A tryptophan sits between a proline and a methionine in a loop near the C-terminal end of cysteine proteinase inhibitor 3, a plant protein from the Pentapetalae. That protein, or possibly one domain of it, was the target for a nanobody that a script mutated step by step.

The target sequence: MESKTFWIVTLLLCGTIQLAICRSEEKSTEKTMMLGGVHDLRGNQNSGEIESLARFAIQEHNKQQNKILEFKKIVKAREQVVAGTMYHLTLEAKEGDQTKNFEAKVWVKPWMNFKQLQEFKESSS

The starting nanobody: QVQLQESGGGSVQAGGSLKLSCAASGRTDGTALMGWFRQAPGQDREFVATISRSGVTDYADSVKGRFTISRDNAKNTGYLQMNSLKPEDTAVYYCAAIEFLGGGALRYKIYWGQGTQVTVSS

This is the structural model for those sequences.
Amino acid sequence: MESKTFWIVTLLLCGTIQLAICRSEEKSTEKTMMLGGVHDLRGNQNSGEIESLARFAIQEHNKQQNKILEFKKIVKAREQVVAGTMYHLTLEAKEGDQTKNFEAKVWVKPWMNFKQLQEFKESSS
Amino acid sequence: QVQLQESGGGSVQAGGSLKLSCAASGRTDGTALMGWFRQAPGQDREFVATISRSGVTDYADSVKGRFTISRDNAKNTGYLQMNSLKPEDTAVYYCAAIEFLGGGALRYKIYWGQGTQVTVSS
């Protein structure tokens, strides 16, 4: 009796997992960018401009939280089309003698000369 | 490559309402945002509202709660519902289509409409 029930639940879970995998793959396409999904920066992005956003995020965090982090490097950068662009940055920065990883979200609307730090936190990994 | 035509402008009394439309034609599949900007005489063009293809909106503080932006992706048409109009809303309203060229908002192009006059009498 329980083996039939387990079999049915297993089949449903396998089907659901396959659907989730297919949906995950679809989100990595150019269609995902146009539909507002988060995706890795495409191709040959200007690293200097992304670095300036990273430094802005650290400067704003230091000012708002009375901290002294020093930018080290960008570990990962992703973008998301919203009402502008949300940049999702994974950063290395020094706090004293320690190098740590941080996650930052920076909202940019260049037609307004606008950028704003939305989130800044130490990442667990 | 994208042409924009505004309509729906006109004159109303303070407290009145208008609905602007913006029909997009040409190559519209690369347009991530549609928006509205306005320009009063002797002033710079200012942001009013934007809407992404997925429906995420943003508004200038001066119009929040009074203006509503929407879009119909199938018709390639954007709308701006303007309620509780004030004399300071008097301006030429420009539709905008924003194409991202890579790197999101860091590399972009804006296509502008010709503008439609909105006049609000006190």
């Amino acid at each position: 009796m329980e083996s039939k029930t387990f079999w049915i639940v297993t089949l449903l879970l396998c089907g659901t997992i396959q659907l989730a995998i297919c949906r995950s793959e679809e989100k990595s396409t150019e269609k995902t960018m146009m539909l507002g999904g988060v995706h890795d920066l495409r191709g040959n992005q200007n690293s200097g401009e992304i670095e300036s956003l990273a430094r802005f995020a650290i400067q704003e965090h230091n000012k708002q939280q009375n901290k002294i982090l020093e930018f080290k490097k960008i570990v990962k950068a992703r973008e998301q089309v919203v009402a502008g662009t949300m940049y999702h940055l994974t950063l290395e920065a020094k706090e004293g003698d320690q190098t740590k990883n941080f996650e930052a979200k920076v909202w940019v609307k260049p037609w307004m000369n606008f950028k704003q730090l939305q989130e800044f936190k130490e990442s667990s990994s | 490559q994208v042409q924009l035509q505004e309509s729906g402008g006109g004159s109303v009394q303070a407290g009145g309402s208008l609905k602007l439309s913006c029909a997009a034609s040409g190559r519209t599949d690369g347009t991530a945002l549609m928006g509205w900007f306005r320009q009063a005489p002797g002033q710079d063009r200012e942001f009013v509202a934007t809407i992404s293809r997925s429906g995420v909106t943003d508004y200038a503080d001066s119009v929040k709660g009074r203006f509503t932006i929407s879009r119909d992706n199938a018709k390639n048409t954007g709308y701006l519902q303007m309620n509780s109009l004030k004399p300071e809303d008097t301006a030429v309203y420009y539709c905008a289509a924003i194409e991202f060229l890579g790197g999101g908002a860091l590399r972009y192009k804006i296509y502008w409409g010709q503008g439609t006059q909105v006049t609000v009498s006190s």

Every structure and binding effect here was predicted by computer, and none was measured in the lab. Each step was compared with the parent sequence, meaning the best design up to that point. Residues are numbered sequentially along each chain, without an antibody numbering scheme. The starting nanobody could not be placed on the target with confidence.

Step 1 combined Ser54Asp in the nanobody's CDR2 with Phe100Tyr and Arg107Trp in CDR3, and the result was a predicted loss. The mutations added an acid, put a hydroxyl on an aromatic ring and replaced a positive charge with a bulky indole. Neither version had a reliable pose, so contacts could not explain the loss, and the starting sequence remained the parent.

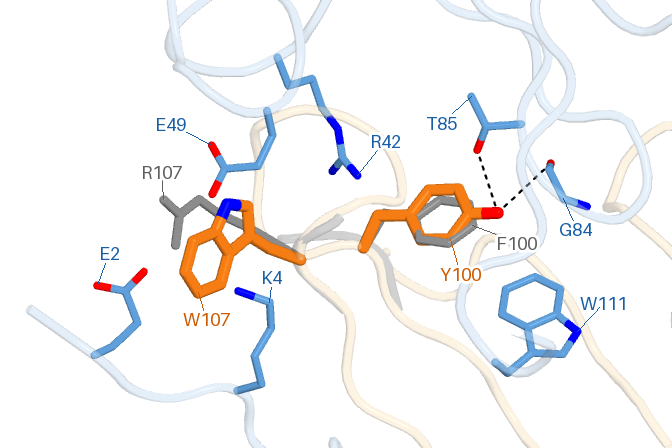
Phe100Tyr and Arg107Trp with target residues including Arg42, Glu49 and Trp111, the old binder overlaid on the new pose (old side chains gray, new ones orange, target residues blue). Dashes in these pictures mark polar contacts in a single prediction; the discussion ignores those that don't recur across predictions.

Ser54Gln, in step 2, was predicted to be tolerated. The longer polar side chain in CDR2 left the placement as uncertain as before and offered no clear benefit, so serine stayed.

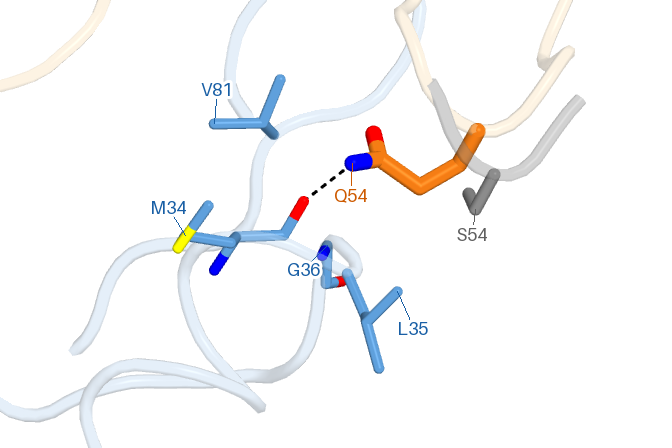
Ser54Gln with the target's Met34, Leu35, Gly36 and Val81.

Step 3 tried Asp58Glu, also in CDR2, which was predicted to be damaging. Glutamate kept the negative charge but held it one methylene farther out. Without a trustworthy pose, there was no telling why that mattered.

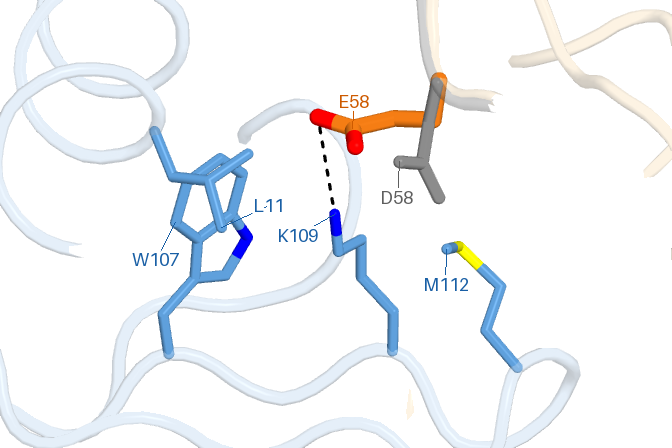
Asp58Glu with the target's Trp107, Lys109 and Met112, the old binder overlaid on the new pose.

Asp58Val followed in step 4 and gave a predicted loss too. This time a branched hydrocarbon replaced the acid, and again there were no dependable contacts to read. Aspartate had outperformed both a longer acid and a nonpolar residue, and it was retained.

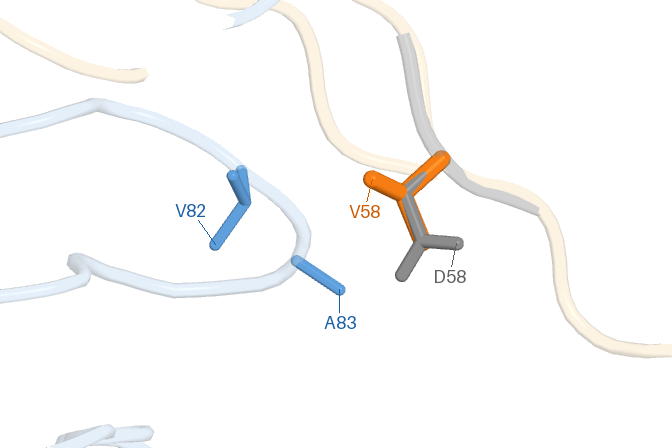
Asp58Val with the target's Val82 and Ala83, the old binder overlaid on the new pose.

In step 5, Phe100Leu in CDR3 brought a large predicted gain. The nanobody now had a credible pose, in which Leu100 rested against the target's Val81 and made a backbone hydrogen bond to the target's Arg42. Leucine is hydrophobic like phenylalanine, but smaller and without a rigid ring, so it plausibly fitted beside the valine where the ring could not. The hydrogen bond used the main chain, so any help the side chain gave it was indirect. This variant became the parent sequence.

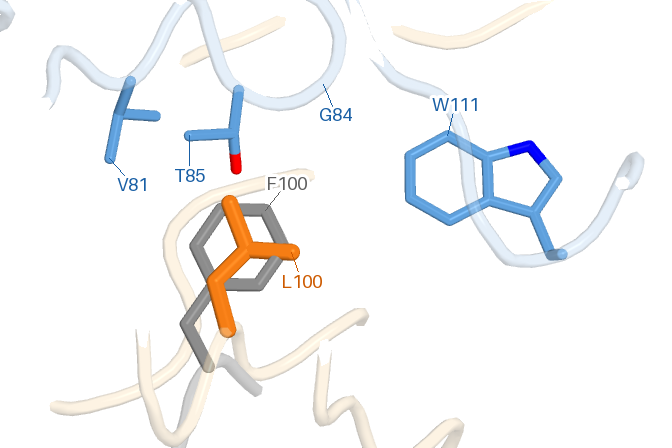
Phe100Leu with the target's Val81, Gly84, Thr85 and Trp111.

Step 6 made three CDR3 mutations, Gly102Pro, Tyr108Leu and Ile110Leu, that together were predicted to be severely damaging. In the parent, Gly102 grazed the target's Arg42 and Tyr87, Tyr108 lay against the target's Pro110 and Trp111, and Ile110 just reached that same tryptophan. The variant could no longer be placed reliably. Proline may have forbidden a backbone shape that glycine allowed, or leucine may have been a poor substitute for a flat ring beside proline and tryptophan. The step could not separate these possibilities, and it was discarded.

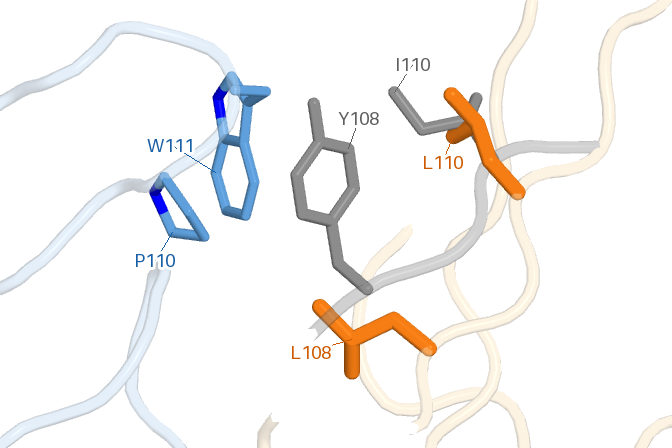
Tyr108Leu and Ile110Leu with the target's Pro110 and Trp111, the variant overlaid on the earlier design's pose.

Arg53Trp and Val56Ala in CDR2, joined by Ala105Pro in CDR3, made up step 7 and were predicted to be advantageous. Both CDR2 positions kept their partners, with Trp53 against the target's Met34 and Ala56 against its Val82. The more visible change was at position 105. Alanine had only brushed the target's Glu49, whereas proline nestled among Glu49 and Leu53 of the target's helix and Tyr87 and Val108 of its strands.

Elsewhere, the nanobody's Leu33 met the target's Val81, its Ser54 met Leu35, and the backbone of its Gly104 formed a hydrogen bond to Tyr87. Proline may have both filled a largely nonpolar hollow and steadied the loop, although the credit belonged to the mutations as a group. All three were carried forward.

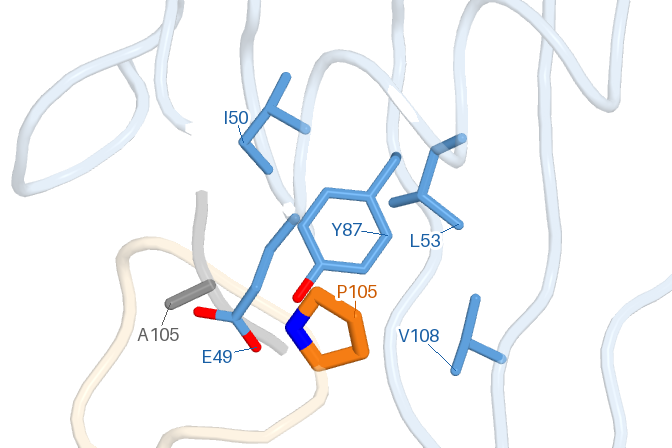
Ala105Pro with the target's Glu49, Ile50, Leu53, Tyr87 and Val108, the old binder overlaid on the new pose.

Step 8 reversed two of them, through Trp53Arg and Pro105Ala, and added Gly104Thr in CDR3, for a predicted loss. Arg53 made only slight contact with the target's Met34. Thr104 skimmed the target's Ile50, Glu79 and Tyr87 without the hydrogen bond that glycine had made. Ala105 touched Tyr87 and took over a backbone hydrogen bond to it, but gave up proline's contacts with Glu49, Leu53 and Val108. The nanobody's Leu106 also lost a backbone hydrogen bond to Glu49. Thinner packing was a reasonable explanation, though no single mutation could be blamed, and the parent stood.

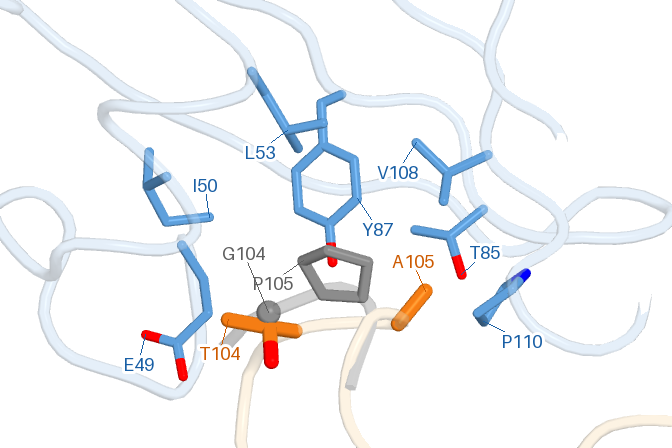
Pro105Ala and Gly104Thr with target residues including Glu49, Ile50, Leu53, Tyr87 and Val108.

A predicted gain came from step 9, which paired Leu33Ile in CDR1 with Thr50Leu in CDR2. Ile33 kept leucine's contacts with the target's Val81 and Trp111 and added Gly84. Threonine at position 50 had scarcely reached the target's Ala83 and Trp111, while the larger, nonpolar leucine sat firmly against both. The pair seemed to improve the hydrophobic fit where these two target loops met.

The nanobody also gained contacts from Ser52 to the target's Val82 and from Leu100 to Trp111, along with a salt bridge from Arg107 to Glu49. It gave up Phe37's contact with Trp111 and Leu106's hydrogen bond to Glu49, so that bond was evidently dispensable. Both mutations entered the parent sequence.

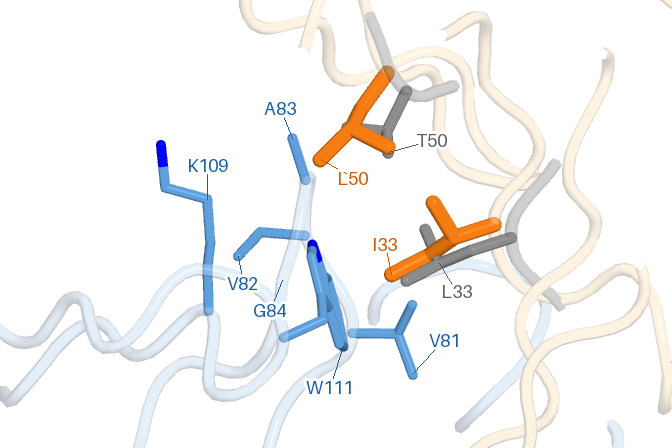
Leu33Ile and Thr50Leu with target residues including Val81, Ala83, Gly84 and Trp111.

Step 10, Ser54Gly in CDR2, was predicted to be tolerated. Serine had leaned on the target's Leu35, and glycine instead made a hydrogen bond between its own backbone and that of the target's Met34. The salt bridge from the nanobody's Arg107 to Glu49 disappeared. These changes may have offset one another, or each may have mattered little. With nothing gained overall, Ser54 was kept.

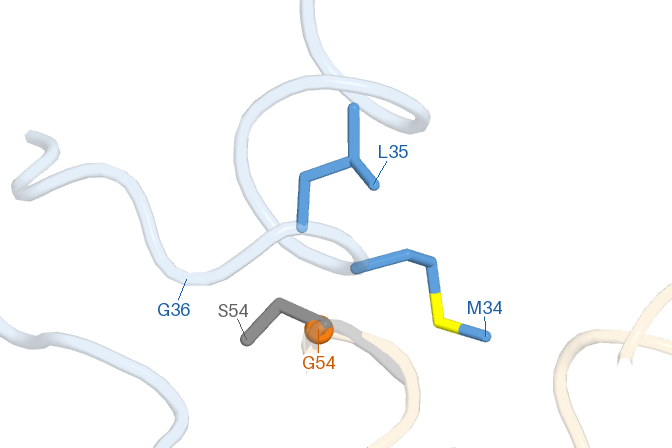
Ser54Gly with the target's Met34, Leu35 and Gly36.

Leu101Tyr and Pro105Asp, both in CDR3, produced a large predicted loss in step 11. Leu101 had been at the margin, in light contact with the target's Arg42, while Pro105 had been seated against Glu49, Leu53 and Tyr87. No convincing pose survived. An aspartate there would have brought negative charge close to a glutamate and into nonpolar surroundings, a likely penalty, but the bulkier tyrosine could also have contributed. Neither mutation was kept.

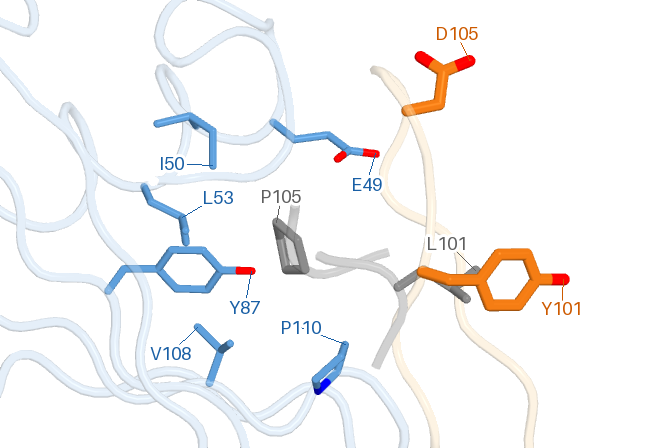
Pro105Asp and Leu101Tyr with target residues including Glu49, Leu53 and Tyr87, the variant overlaid on the earlier design's pose.

On its own, Ile98Trp in step 12 was predicted to be highly damaging. Ile98, in CDR3, had pressed against the target's Trp111, and with the mutation the placement became unreliable. Two tryptophans can stack well when there is room, but several nanobody side chains already surrounded this one. The space probably suited a compact isoleucine far better than a second indole, and Ile98 stayed.

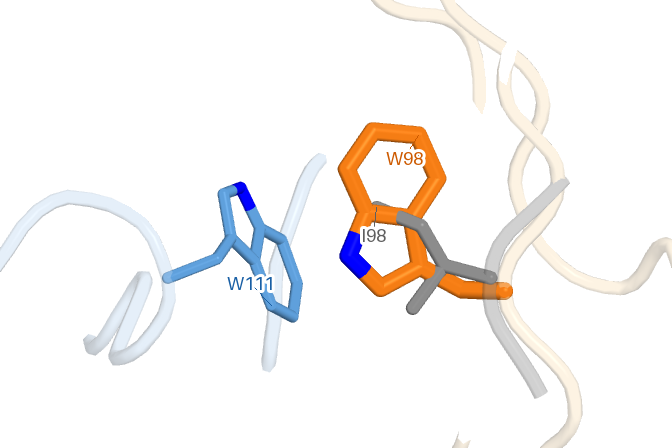
Ile98Trp with the target's Trp111, the variant overlaid on the earlier design's pose.

Step 13 tested Pro105Met alone and returned a large predicted loss. Proline's contacts with the target's Glu49, Leu53 and Tyr87 gave way to an uncertain pose. Since methionine is nonpolar and uncharged, hydrophobicity was apparently not enough here. Taken with the alanine and aspartate variants, this suggested that the position depended on proline's compact ring, its restraint of the backbone, or both. The parent was unchanged.

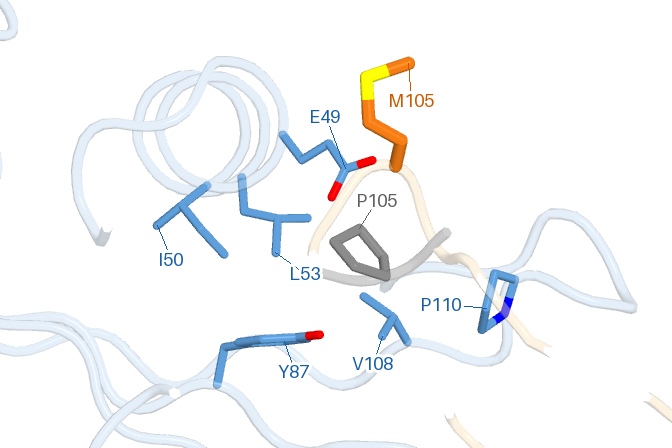
Pro105Met with target residues including Glu49, Leu53, Tyr87 and Val108, the variant overlaid on the earlier design's pose.

In step 14, Thr57Ile in CDR2 came with Ile98Leu and Tyr108Arg in CDR3, a combination predicted to be strongly damaging. Thr57 had only a glancing contact with the target's Ala83, but Ile98 and Tyr108 both bordered Trp111, and the tyrosine also covered Pro110. The variant had no dependable pose and was dropped. Moving the branch point at position 98 and replacing a ring with a flexible, charged chain at 108 could each have disturbed the fit around the tryptophan.

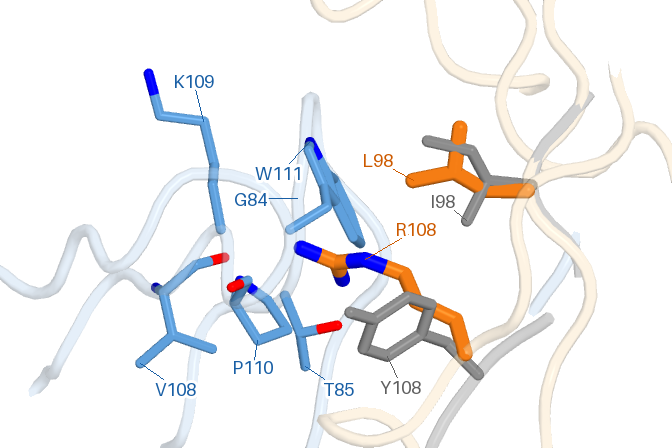
Tyr108Arg and Ile98Leu with target residues including Pro110 and Trp111, the variant overlaid on the earlier design's pose.

The same positions received Thr57Glu, Ile98Asn and Tyr108Leu in step 15, and the predicted loss was again large. This set put a charge by the target's Ala83, a polar amide by Trp111 and a smaller aliphatic group by Pro110. Confidence in the pose vanished, and the set was rejected. Losing close nonpolar contact with the tryptophan would fit both this step and the previous one, though a role for position 57 could not be excluded.

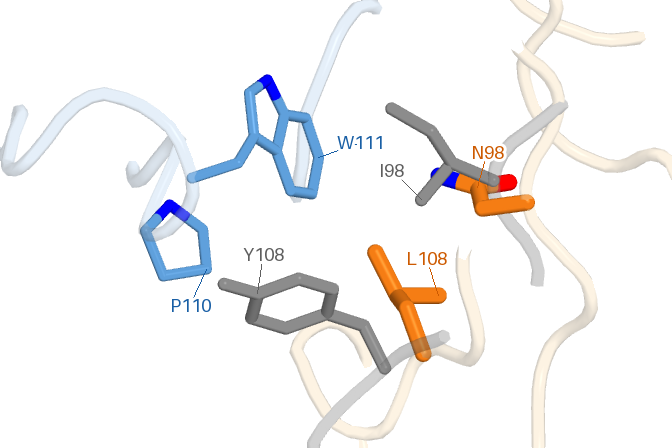
Tyr108Leu and Ile98Asn with the target's Pro110 and Trp111, the variant overlaid on the earlier design's pose.

Asp29Ile, a CDR1 mutation, was predicted to be very damaging in step 16. Aspartate had only grazed the target's Met34, and isoleucine found no consistent partner. The pose shifted, costing the nanobody its Ser54 contact with Leu35 and its Arg107 salt bridge to Glu49. So faint an original contact did not explain a loss of this size. Asp29, which was retained, may have helped shape CDR1 or simply suited an exposed position.

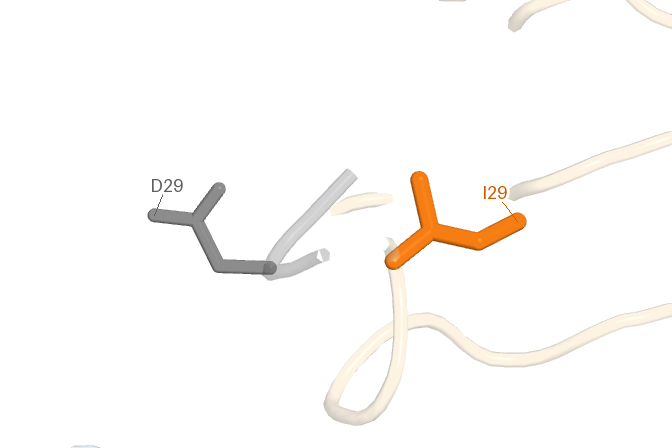
Asp29Ile, the old binder overlaid on the new pose, with no target residue close enough to be drawn.

Step 17 introduced Leu100Tyr and Gly102Ala into CDR3, at a large predicted loss. Leu100 had spanned the target's Val81 and Trp111, and Gly102 had passed lightly by Arg42 and Glu79. The variant could not be positioned with confidence and was set aside. The result agreed with the earlier preference for leucine over an aromatic ring at position 100, but alanine might also have hindered a turn that needed glycine.

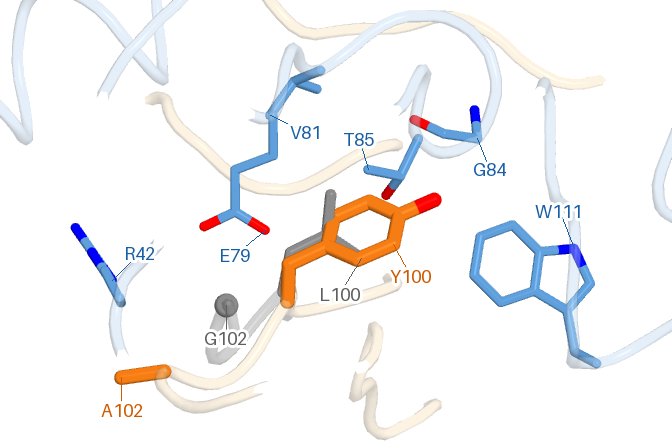
Leu100Tyr and Gly102Ala with target residues including Arg42, Glu79, Val81 and Trp111, the variant overlaid on the earlier design's pose.

Ser52Lys in CDR2, with Leu100Ser and Tyr108Met in CDR3, formed step 18 and was predicted to be severely damaging. In the parent, Ser52 had sat against the target's Val82, Leu100 against Val81 and Trp111, and Tyr108 against Pro110 and Trp111. The mutations put a long, charged side chain beside a valine, shrank a hydrophobic contact and removed an aromatic ring. Any of these could have accounted for the absence of a reliable pose, and none was adopted.

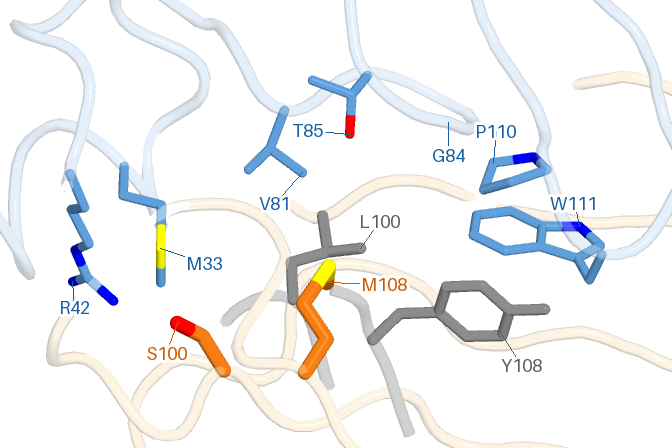
Tyr108Met and Leu100Ser with target residues including Val81, Pro110 and Trp111, the variant overlaid on the earlier design's pose.

The best design overall was the one from step 9, carrying Leu33Ile, Thr50Leu, Arg53Trp, Val56Ala, Phe100Leu and Ala105Pro. It represented a large predicted gain over the start, and its interface was modelled with confidence.

The final nanobody: QVQLQESGGGSVQAGGSLKLSCAASGRTDGTAIMGWFRQAPGQDREFVALISWSGATDYADSVKGRFTISRDNAKNTGYLQMNSLKPEDTAVYYCAAIELLGGGPLRYKIYWGQGTQVTVSS

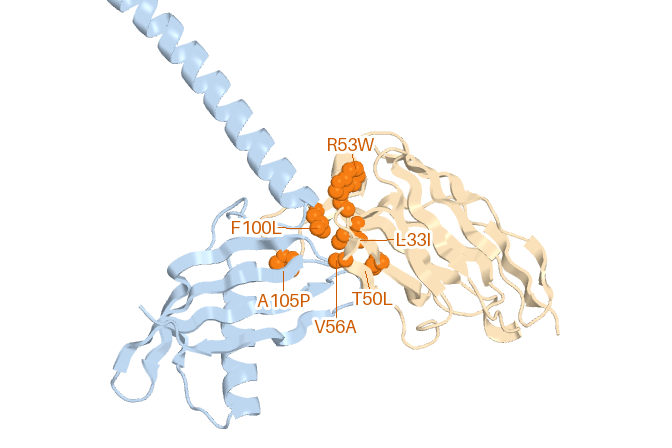
The whole final complex, with the target in pale blue, the nanobody in pale orange and the side chains that differ from the start as orange spheres.

What the predictions favored on this target was a close, nonpolar fit around its Trp111 and the neighboring stretch from Val81 to Gly84. The nanobody supplied this with medium-sized aliphatic side chains at Ile33, Leu50, Ile98 and Leu100, backed by Tyr108 and Ile110. The clearest preferences were for leucine over phenylalanine at 100 and isoleucine over tryptophan at 98, so extra aromatic bulk at those positions was best avoided. Every variant lacking Tyr108 fared much worse, though always in the company of other mutations.

A second patch, formed by the target's Glu49, Leu53 and Tyr87, favored proline at nanobody position 105, where even the nonpolar methionine was a large predicted loss. The glycines before it contributed through their backbones, Gly103 bonding to the target's Arg42 and Glu79 and Gly104 to Tyr87. Variants that replaced Gly102 or Gly104 all lost ground, although those mutations were never isolated.

Around these patches, the favored design placed small Ser52 and Ala56 against the target's Val82, Trp53 against Met34 and the framework's Phe47 against Met112. Its Asp58 lay against the target's Trp107 and paired with Lys109, while its Arg107 paired with Glu49 in a salt bridge that one tolerated variant did without. Position 54 accepted glycine in place of serine, but the predictions favored keeping aspartate over isoleucine at 29, even though it hardly met the target.